Scientist: The target is Ycf54, a bacterial protein, and the binder is a 118-residue nanobody. Which part of the target are we looking at?

Target sequence: MATYYYALASQKFLLEEEPFEEVLKERRRDYAEKNKEIDFWQVIQPAFLNAPALAEAKAKAPEKNVAIISTNKSFIVWVKLRLEYVLTGEFEAPSSAIPDPLASLG

Starting nanobody: QGQLVESGGGLVQPGGSLRLSCADAGDTFSSHGMAWYRQAPGKERELVARINKAGFTRYADFVKGRFTISRDNAKSTLYLQMNSLKPEDTAMYYCARIEGEFSGDYYWGQGTRVTVSA

Modelled complex:
């Protein structure tokens, strides 16, 4: 069990208006150079939003959504500062409500 | 919530420059991200540039160094410096204040017209 931090956004914002995939690509490259295991992911239509504890976040979320998820809290804090128009939060997984923290519904 | 008033549009020759302004009559300007959008006749409104409250900027691909978005929080004013204007830049230009937690929740100005014609 671990704590996962997220930054939730609309797909239009994160995938079309912000070229954030380039930021993630460069971070993966930096991690590889330093032999660090990846601890951040981009998940289209994240299943964790269906957990009862995330009901408020789900209610606010656009229908076509995407999350940046990480076990590194400082990275998600930076993502919020950089992008601003994301909803941040956290959850613990695996659990009965969230068996796979990275599961995608789309 | 204050109204947004755009100005600075007009008729200009190709290669020319314009500076658009957007005055925010409210007192919360500095706590919001701001954007410029444009809409040509028969087309959908499209992003031109965005600046968040921390100063990070984003430009549409078609801008590529020709336009510069900026803000002056002391004057509650958003700017768009437009250089090297082309006929395809002809459109109504709208100022937008981002009001929600997500980027799709905008308060729109009424727009200022830019026409680039020989």
């Amino acid at each position: 069990m671990a704590t996962y931090y997220y930054a939730l956004a609309s797909q239009k914002f994160l995938l079309e208006e912000e070229p954030f995939e380039e930021v993630l690509k460069e971070r993966r490259r930096d991690y590889a150079e330093k032999n660090k295991e990846i601890d951040f992911w981009q998940v289209i239509q994240p299943a964790f939003l269906n957990a009862p504890a995330l009901a408020e976040a789900k209610a606010k979320a656009p229908e076509k959504n995407v999350a940046i998820i990480s076990t590194n809290k400082s990275f998600i804090v930076w993502v919020k500062l950089r992008l601003e128009y994301v909803l941040t939060g956290e959850f613990e997984a695996p659990s009965s409500a969230i068996p796979d923290p990275l599961a995608s519904l789309g | 919530q204050g109204q947004l008033v755009e100005s600075g549009g007009g008729l200009v020759q190709p290669g020319g420059s314009l500076r658009l302004s957007c005055a925010d009559a409210g007192d919360t300007f500095s706590s919001h991200g701001m954007a410029w959008y444009r809409q040509a006749p028969g087309k959908e409104r499209e992003l031109v540039a965005r600046i968040n409250k921390a100063g990070f900027t984003r430009y549409a691909d078609f801008v590529k160094g020709r336009f510069t978005i900026s803000r002056d929080n002391a004057k509650s004013t958003l700017y768009l410096q437009m250089n090297s204007l082309k006929p395809e830049d002809t459109a109504m230009y709208y100022c937008a204040r981002i009001e929600g937690e997500f980027s799709g929740d905008y308060y729109w100005g009424q727009g200022t017209r830019v026409t680039v014609s020989a």

Colleague: The site spans helices, strands and loops, mixing charged side chains with hydrophobic ones. All structures and binding outcomes here are computed predictions, not measurements. Numbering runs sequentially along each chain, without an antibody scheme.

Scientist: What happens with Phe102 to Asp, in the binder's CDR3 loop?

Colleague: The starting design has no reliable placement on the target, so Phe102's partners are unknown. The candidate is predicted to bind worse. It trades an aromatic ring for a small acid, but its placement is also uncertain, so no contact explains the loss.

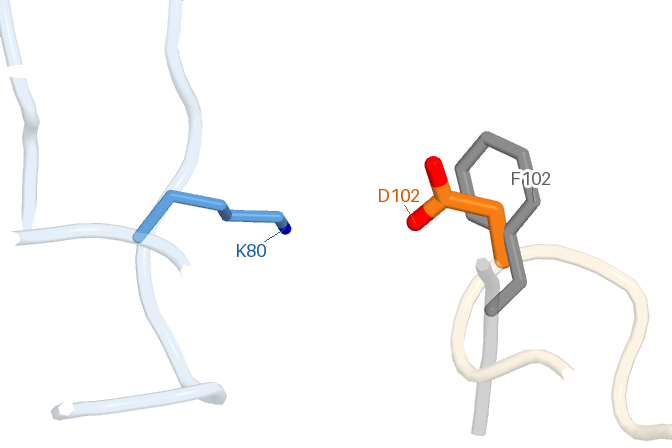
Binder Phe102 to Asp with target Lys80, the old binder overlaid on the new pose; close-ups show the old side chain gray, the new one orange and target residues blue. Each close-up shows one of several predicted models, with close polar atoms joined by dashes; the text follows the consensus of the predictions, so the two can differ.

Scientist: And reversing a charge in CDR2, with Arg50 to Glu?

Colleague: Arg50 has no dependable contacts either. The modelled interaction gets weaker, and the binder's position stays unresolved. The positive charge may matter, though that is only an inference.

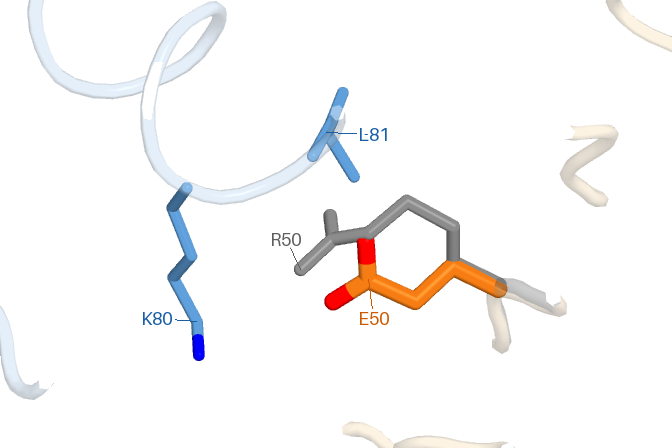
Binder Arg50 to Glu with target Lys80 and Leu81, the old binder overlaid on the new pose.

Scientist: What about Asn52 to Thr, in the same loop?

Colleague: Predicted binding is about the same. One small polar side chain replaces another, and neither version settles convincingly on the target. Asn52 stays.

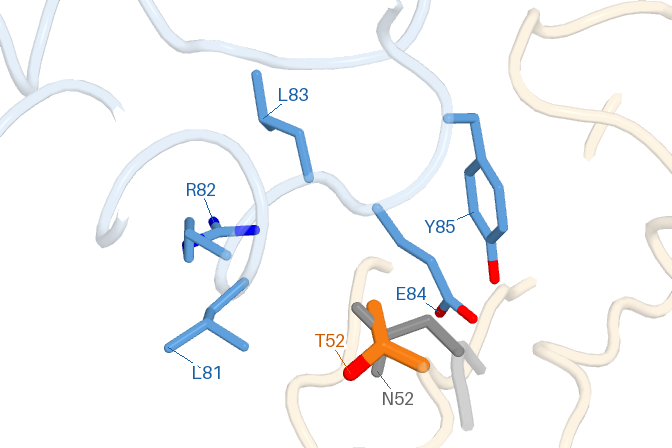
Binder Asn52 to Thr, with target residues Leu81 through Tyr85.

Scientist: Suppose CDR1 gains a side chain, through Gly33 to Leu?

Colleague: That is predicted to destabilize the complex. Leucine adds bulk and restricts the backbone, either of which could hurt, but there are no trustworthy contacts to decide between them.

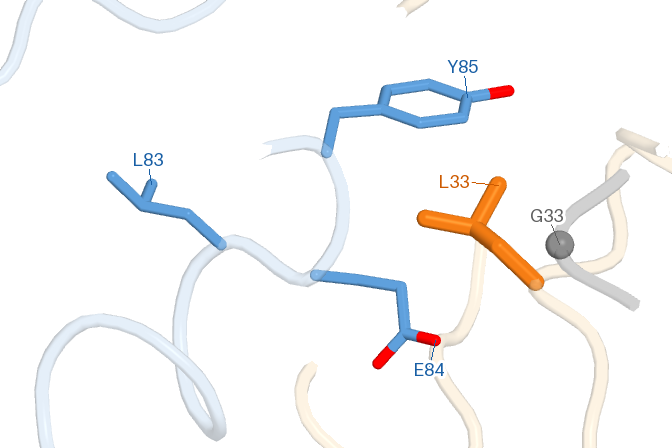
Binder Gly33 to Leu, with target Leu83, Glu84 and Tyr85.

Scientist: How does Phe56 to Tyr fare in CDR2?

Colleague: The modelled interaction is essentially unchanged. The ring gains a hydroxyl, but the docking remains as uncertain as before, and the swap is set aside.

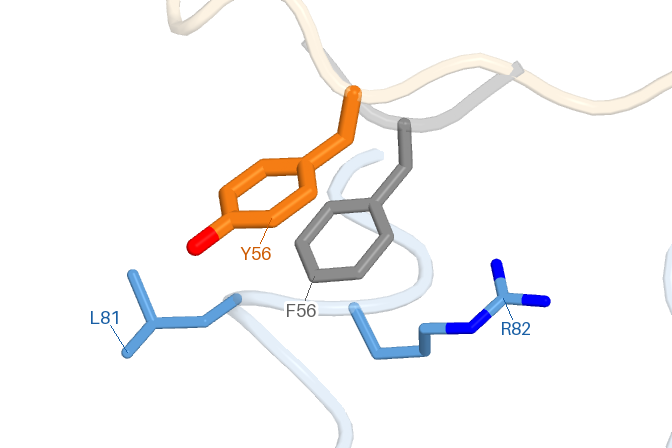
Binder Phe56 to Tyr, with target Leu81 and Arg82.

Scientist: And Ser103 to Asn, in CDR3?

Colleague: It is predicted to bind about as well as the start. The side chain grows while staying polar, and neither residue can be assigned partners with confidence.

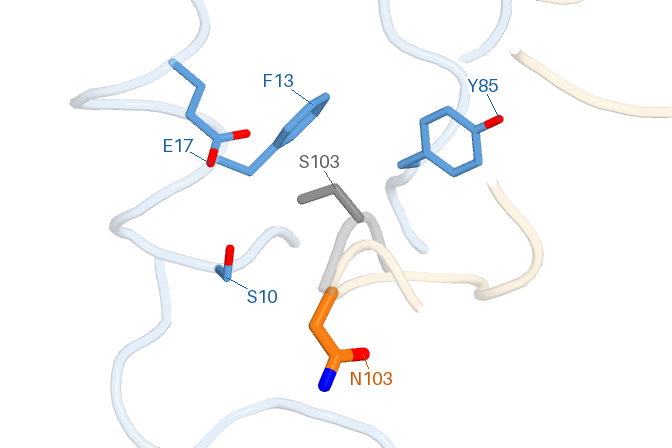
Binder Ser103 to Asn, with target Ser10, Phe13, Glu17 and Tyr85.

Scientist: What if Arg50 to Lys comes together with Ser103 to Ile?

Colleague: The pair is predicted to bind worse than the start. Lysine keeps the charge and isoleucine adds hydrophobic bulk, but with simultaneous swaps and no reliable geometry, neither can take the blame.

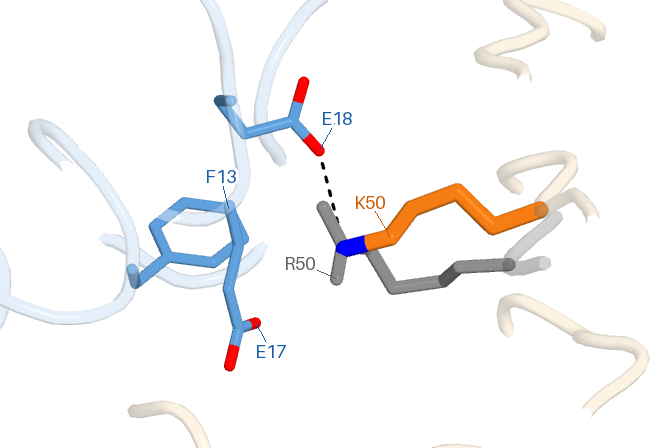
Binder Arg50 to Lys, with target Phe13, Glu17 and Glu18.

Scientist: What does Arg50 to Val do alone?

Colleague: It weakens the modelled interaction, so the start remains the best design so far. Valine gives up both reach and charge, although the placement is too doubtful to tie that to a contact.

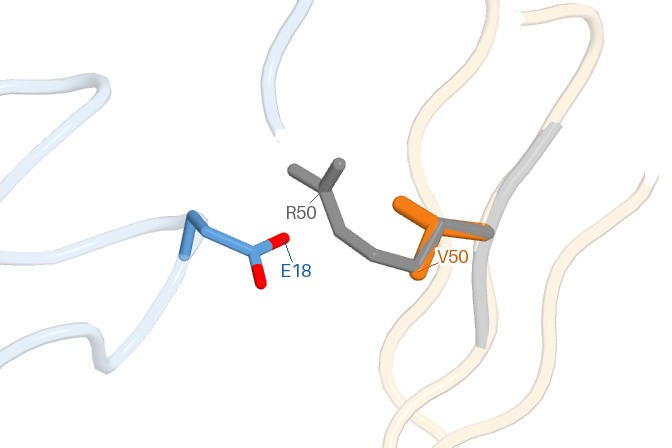
Binder Arg50 to Val with target Glu18, the old binder overlaid on the new pose.

Scientist: Also in CDR2, what about Lys53 to Ser?

Colleague: Lys53 has no identifiable partner. This candidate is predicted to bind better and becomes the best design so far. The binder now has a credible pose, with Ser53 hydrogen bonding to target Glu84 through both backbone and side chain. Lysine might seem the natural match for glutamate, but a short side chain probably lets the loop approach closely enough for its backbone to bond.

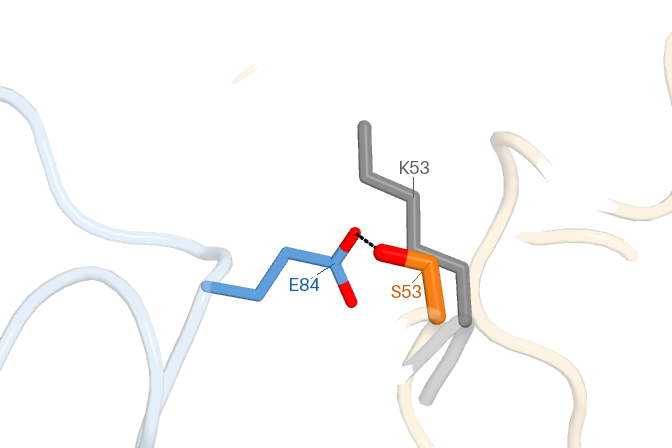
Binder Lys53 to Ser, with target Glu84.

Scientist: With Ser53 carried forward, what comes of Arg58 to Asn?

Colleague: Arg58, in CDR2, hydrogen bonds to the backbone of target Glu17 and rests against Glu18 and Pro19. The swap leaves predicted binding about level and isn't kept. Asparagine loses the Pro19 contact but retains the others, suggesting that this position can manage without a positive charge.

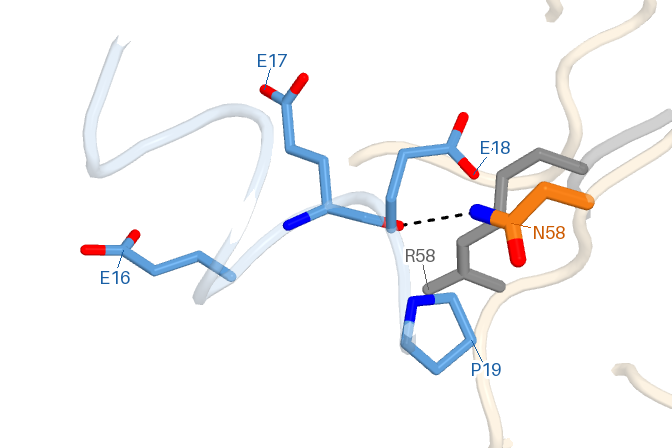
Binder Arg58 to Asn, with target residues Glu16 through Pro19.

Scientist: How about Ser103 to Asp?

Colleague: Ser103 lies against target Phe13. The predicted stability of the complex hardly moves, so serine stays. Aspartate keeps that contact and adds a hydrogen bond to target Ser10, but it also sits near the negative target Glu17. The repulsion may cancel the gain.

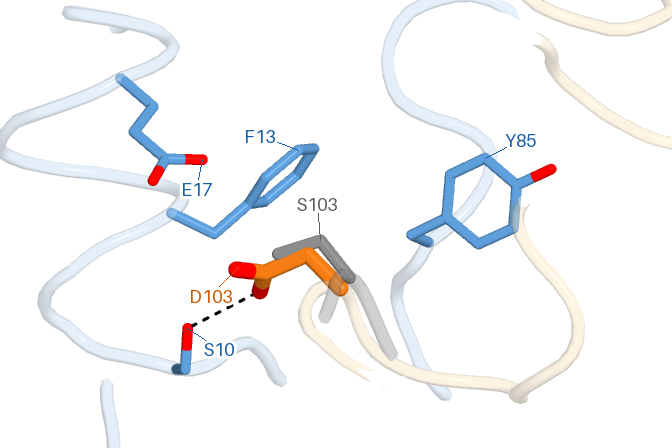
Binder Ser103 to Asp, with target Ser10, Phe13, Glu17 and Tyr85.

Scientist: What does Phe56 to Tyr do now that Ser53 is present?

Colleague: Phe56 nestles against target Leu81 and Arg82. Again the modelled interaction is about the same, and phenylalanine is retained. Tyrosine meets the same residues, so the shared ring probably does the work.

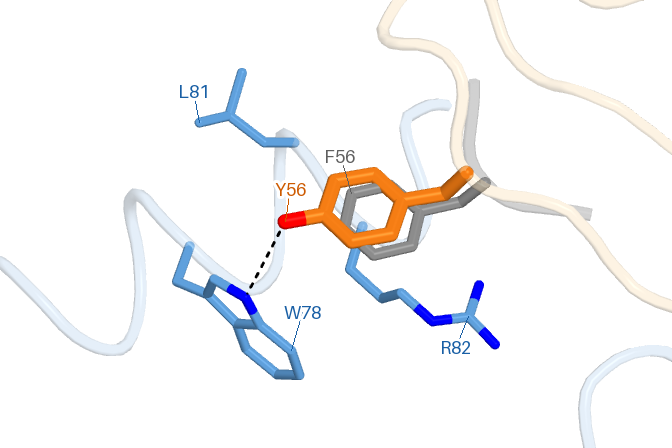
Binder Phe56 to Tyr, with target Trp78, Leu81 and Arg82.

Scientist: And Ser103 to Gly?

Colleague: That removes the side chain from the residue leaning on target Phe13. The candidate is predicted to bind far better, making it the best design so far. Gly103 only grazes target Tyr85, but binder Ile98 gains a backbone hydrogen bond to that tyrosine. Glycine allows backbone shapes that serine, asparagine and aspartate find harder to reach, so it may let CDR3 settle more closely onto the target.

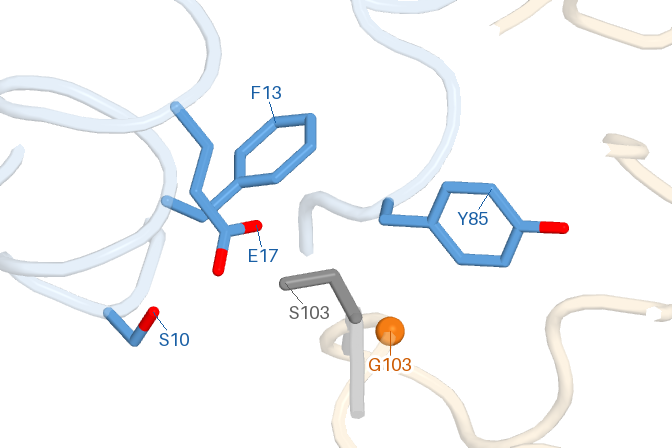
Binder Ser103 to Gly, with target Ser10, Phe13, Glu17 and Tyr85.

Scientist: Keeping Ser53 and Gly103, what happens with Arg50 to Met?

Colleague: Here Arg50 forms a salt bridge with target Glu17. The swap is predicted to destabilize the complex. Methionine is long but neutral, and merely brushes target Glu18. Losing the positive charge beside these acids is the likely cause, which also fits the glutamate and valine results.

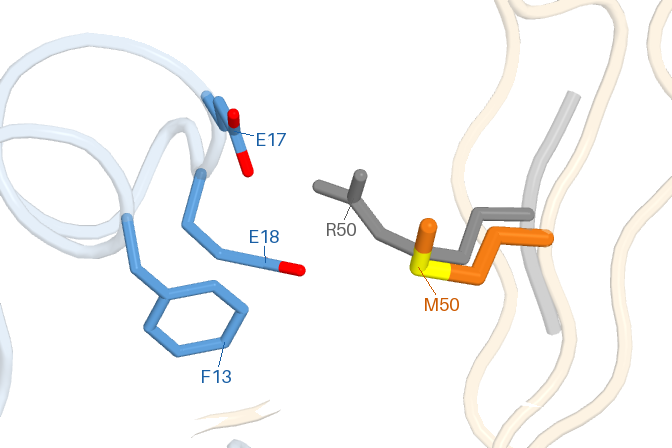
Binder Arg50 to Met, with target Phe13, Glu17 and Glu18.

Scientist: What about Ser53 to Thr combined with Gly100 to Ala?

Colleague: Ser53 has its hydrogen bonds to target Glu84, while Gly100, in CDR3, lightly touches target Tyr85. The modelled interaction gets far weaker, and the binder no longer has a dependable placement. Each swap adds just a methyl group, which hints at tight space or a sensitive loop shape, but their effects can't be separated.

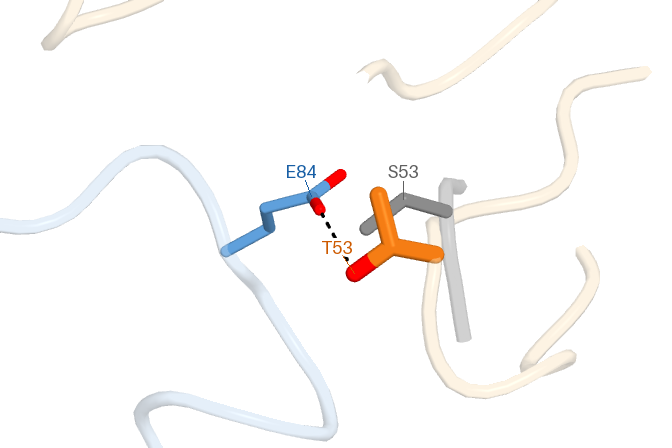
Binder Ser53 to Thr, with target Glu84.

Scientist: And going smaller, with Ser53 to Gly?

Colleague: This takes away the hydroxyl that bonds to target Glu84. It is predicted to bind worse, so Ser53 stays. The backbone bond survives, but the side-chain bond goes, as does the salt bridge between binder Arg50 and target Glu17. Serine seems to help hold the wider CDR2 loop in position, so smallness alone is probably not enough.

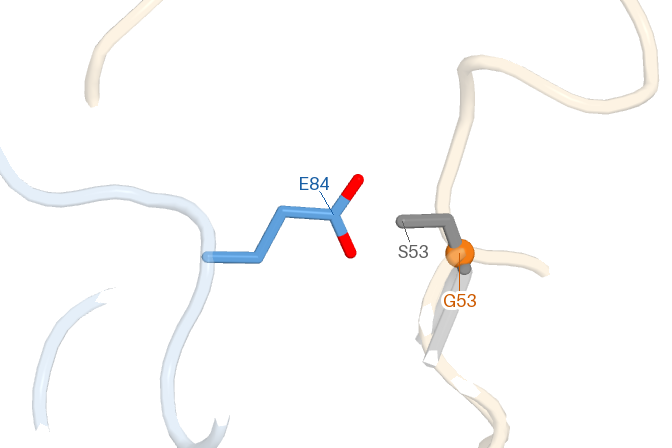
Binder Ser53 to Gly, with target Glu84.

Scientist: What follows from Glu101 to Arg, in CDR3?

Colleague: Glu101 makes a salt bridge with target Lys60. Predicted binding stays much the same despite the charge reversal, and the swap isn't adopted. Arginine lies against Lys60 instead. Perhaps the bridge contributes little, or the new packing makes up for it.

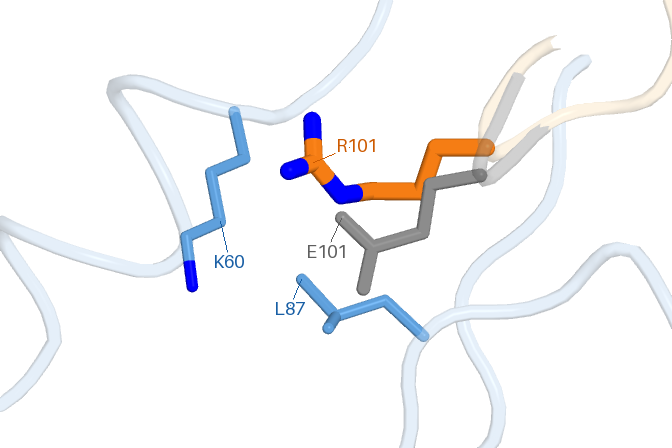
Binder Glu101 to Arg, with target Lys60 and Leu87.

Scientist: How does Arg50 to Lys fare alongside Glu101 to Gln?

Colleague: Beforehand, Arg50 pairs with target Glu17 and Glu101 with target Lys60. Together the swaps are predicted to stabilize the complex, and both are kept. Lys50 forms a salt bridge with target Glu18, while Gln101 hydrogen bonds to the backbone of target Val86 and packs against Leu87. Keeping a charge pair while gaining those contacts may explain it. Neither swap appears alone, though, and Lys50 was also in an earlier pair predicted to bind worse, so neither gets individual credit.

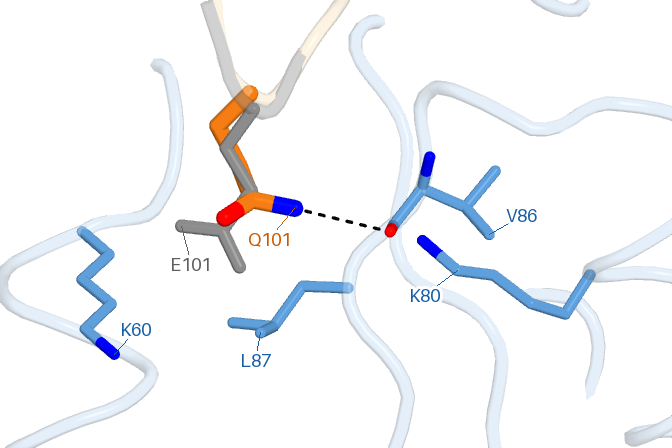
Binder Glu101 to Gln, with target Lys60, Lys80, Val86 and Leu87.

Scientist: Which design is best overall?

Colleague: That one, carrying Arg50 to Lys, Lys53 to Ser, Glu101 to Gln and Ser103 to Gly. It is predicted to bind far better than the start, with a confidently modelled interface.

Its sequence is: QGQLVESGGGLVQPGGSLRLSCADAGDTFSSHGMAWYRQAPGKERELVAKINSAGFTRYADFVKGRFTISRDNAKSTLYLQMNSLKPEDTAMYYCARIEGQFGGDYYWGQGTRVTVSA

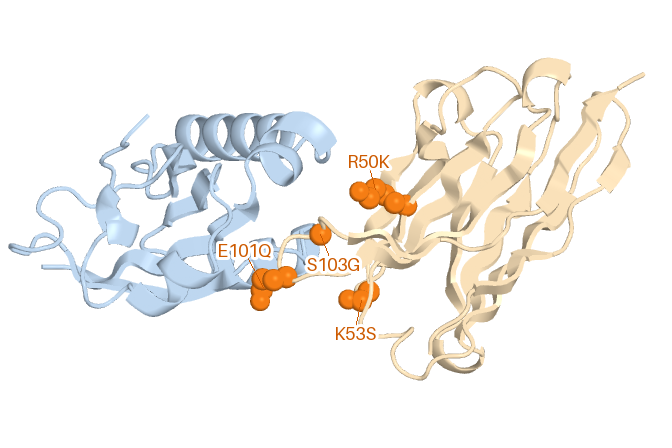
The whole final complex, with the target pale blue, the binder pale orange and side chains that differ from the start as orange spheres.

Scientist: So what does this target want from a binder?

Colleague: The predictions favor close hydrogen bonding along the target stretch from Leu81 to Val86. Binder Ser53 engages Glu84, the backbones of binder Gly33 and Ile98 bond to Tyr85, and binder Asn52 and Gln101 reach the target's backbone. Aromatic rings flank this network: binder Phe56 covers target Leu81 and Arg82, and binder Phe102 sits among target Leu8, Ala9, Lys60, Ala61, Pro62 and Leu87.

On the binder, the clearest preferences are a small hydrogen-bonding serine at 53, glycine at 103, and a positive side chain at 50 facing target Glu17 and Glu18. Positions 56, 58 and 101 look more tolerant. The predictions argue against a neutral or acidic residue at 50, lysine or glycine at 53, leucine at 33, aspartate in place of the ring at 102, and enlarging 53 and 100 together.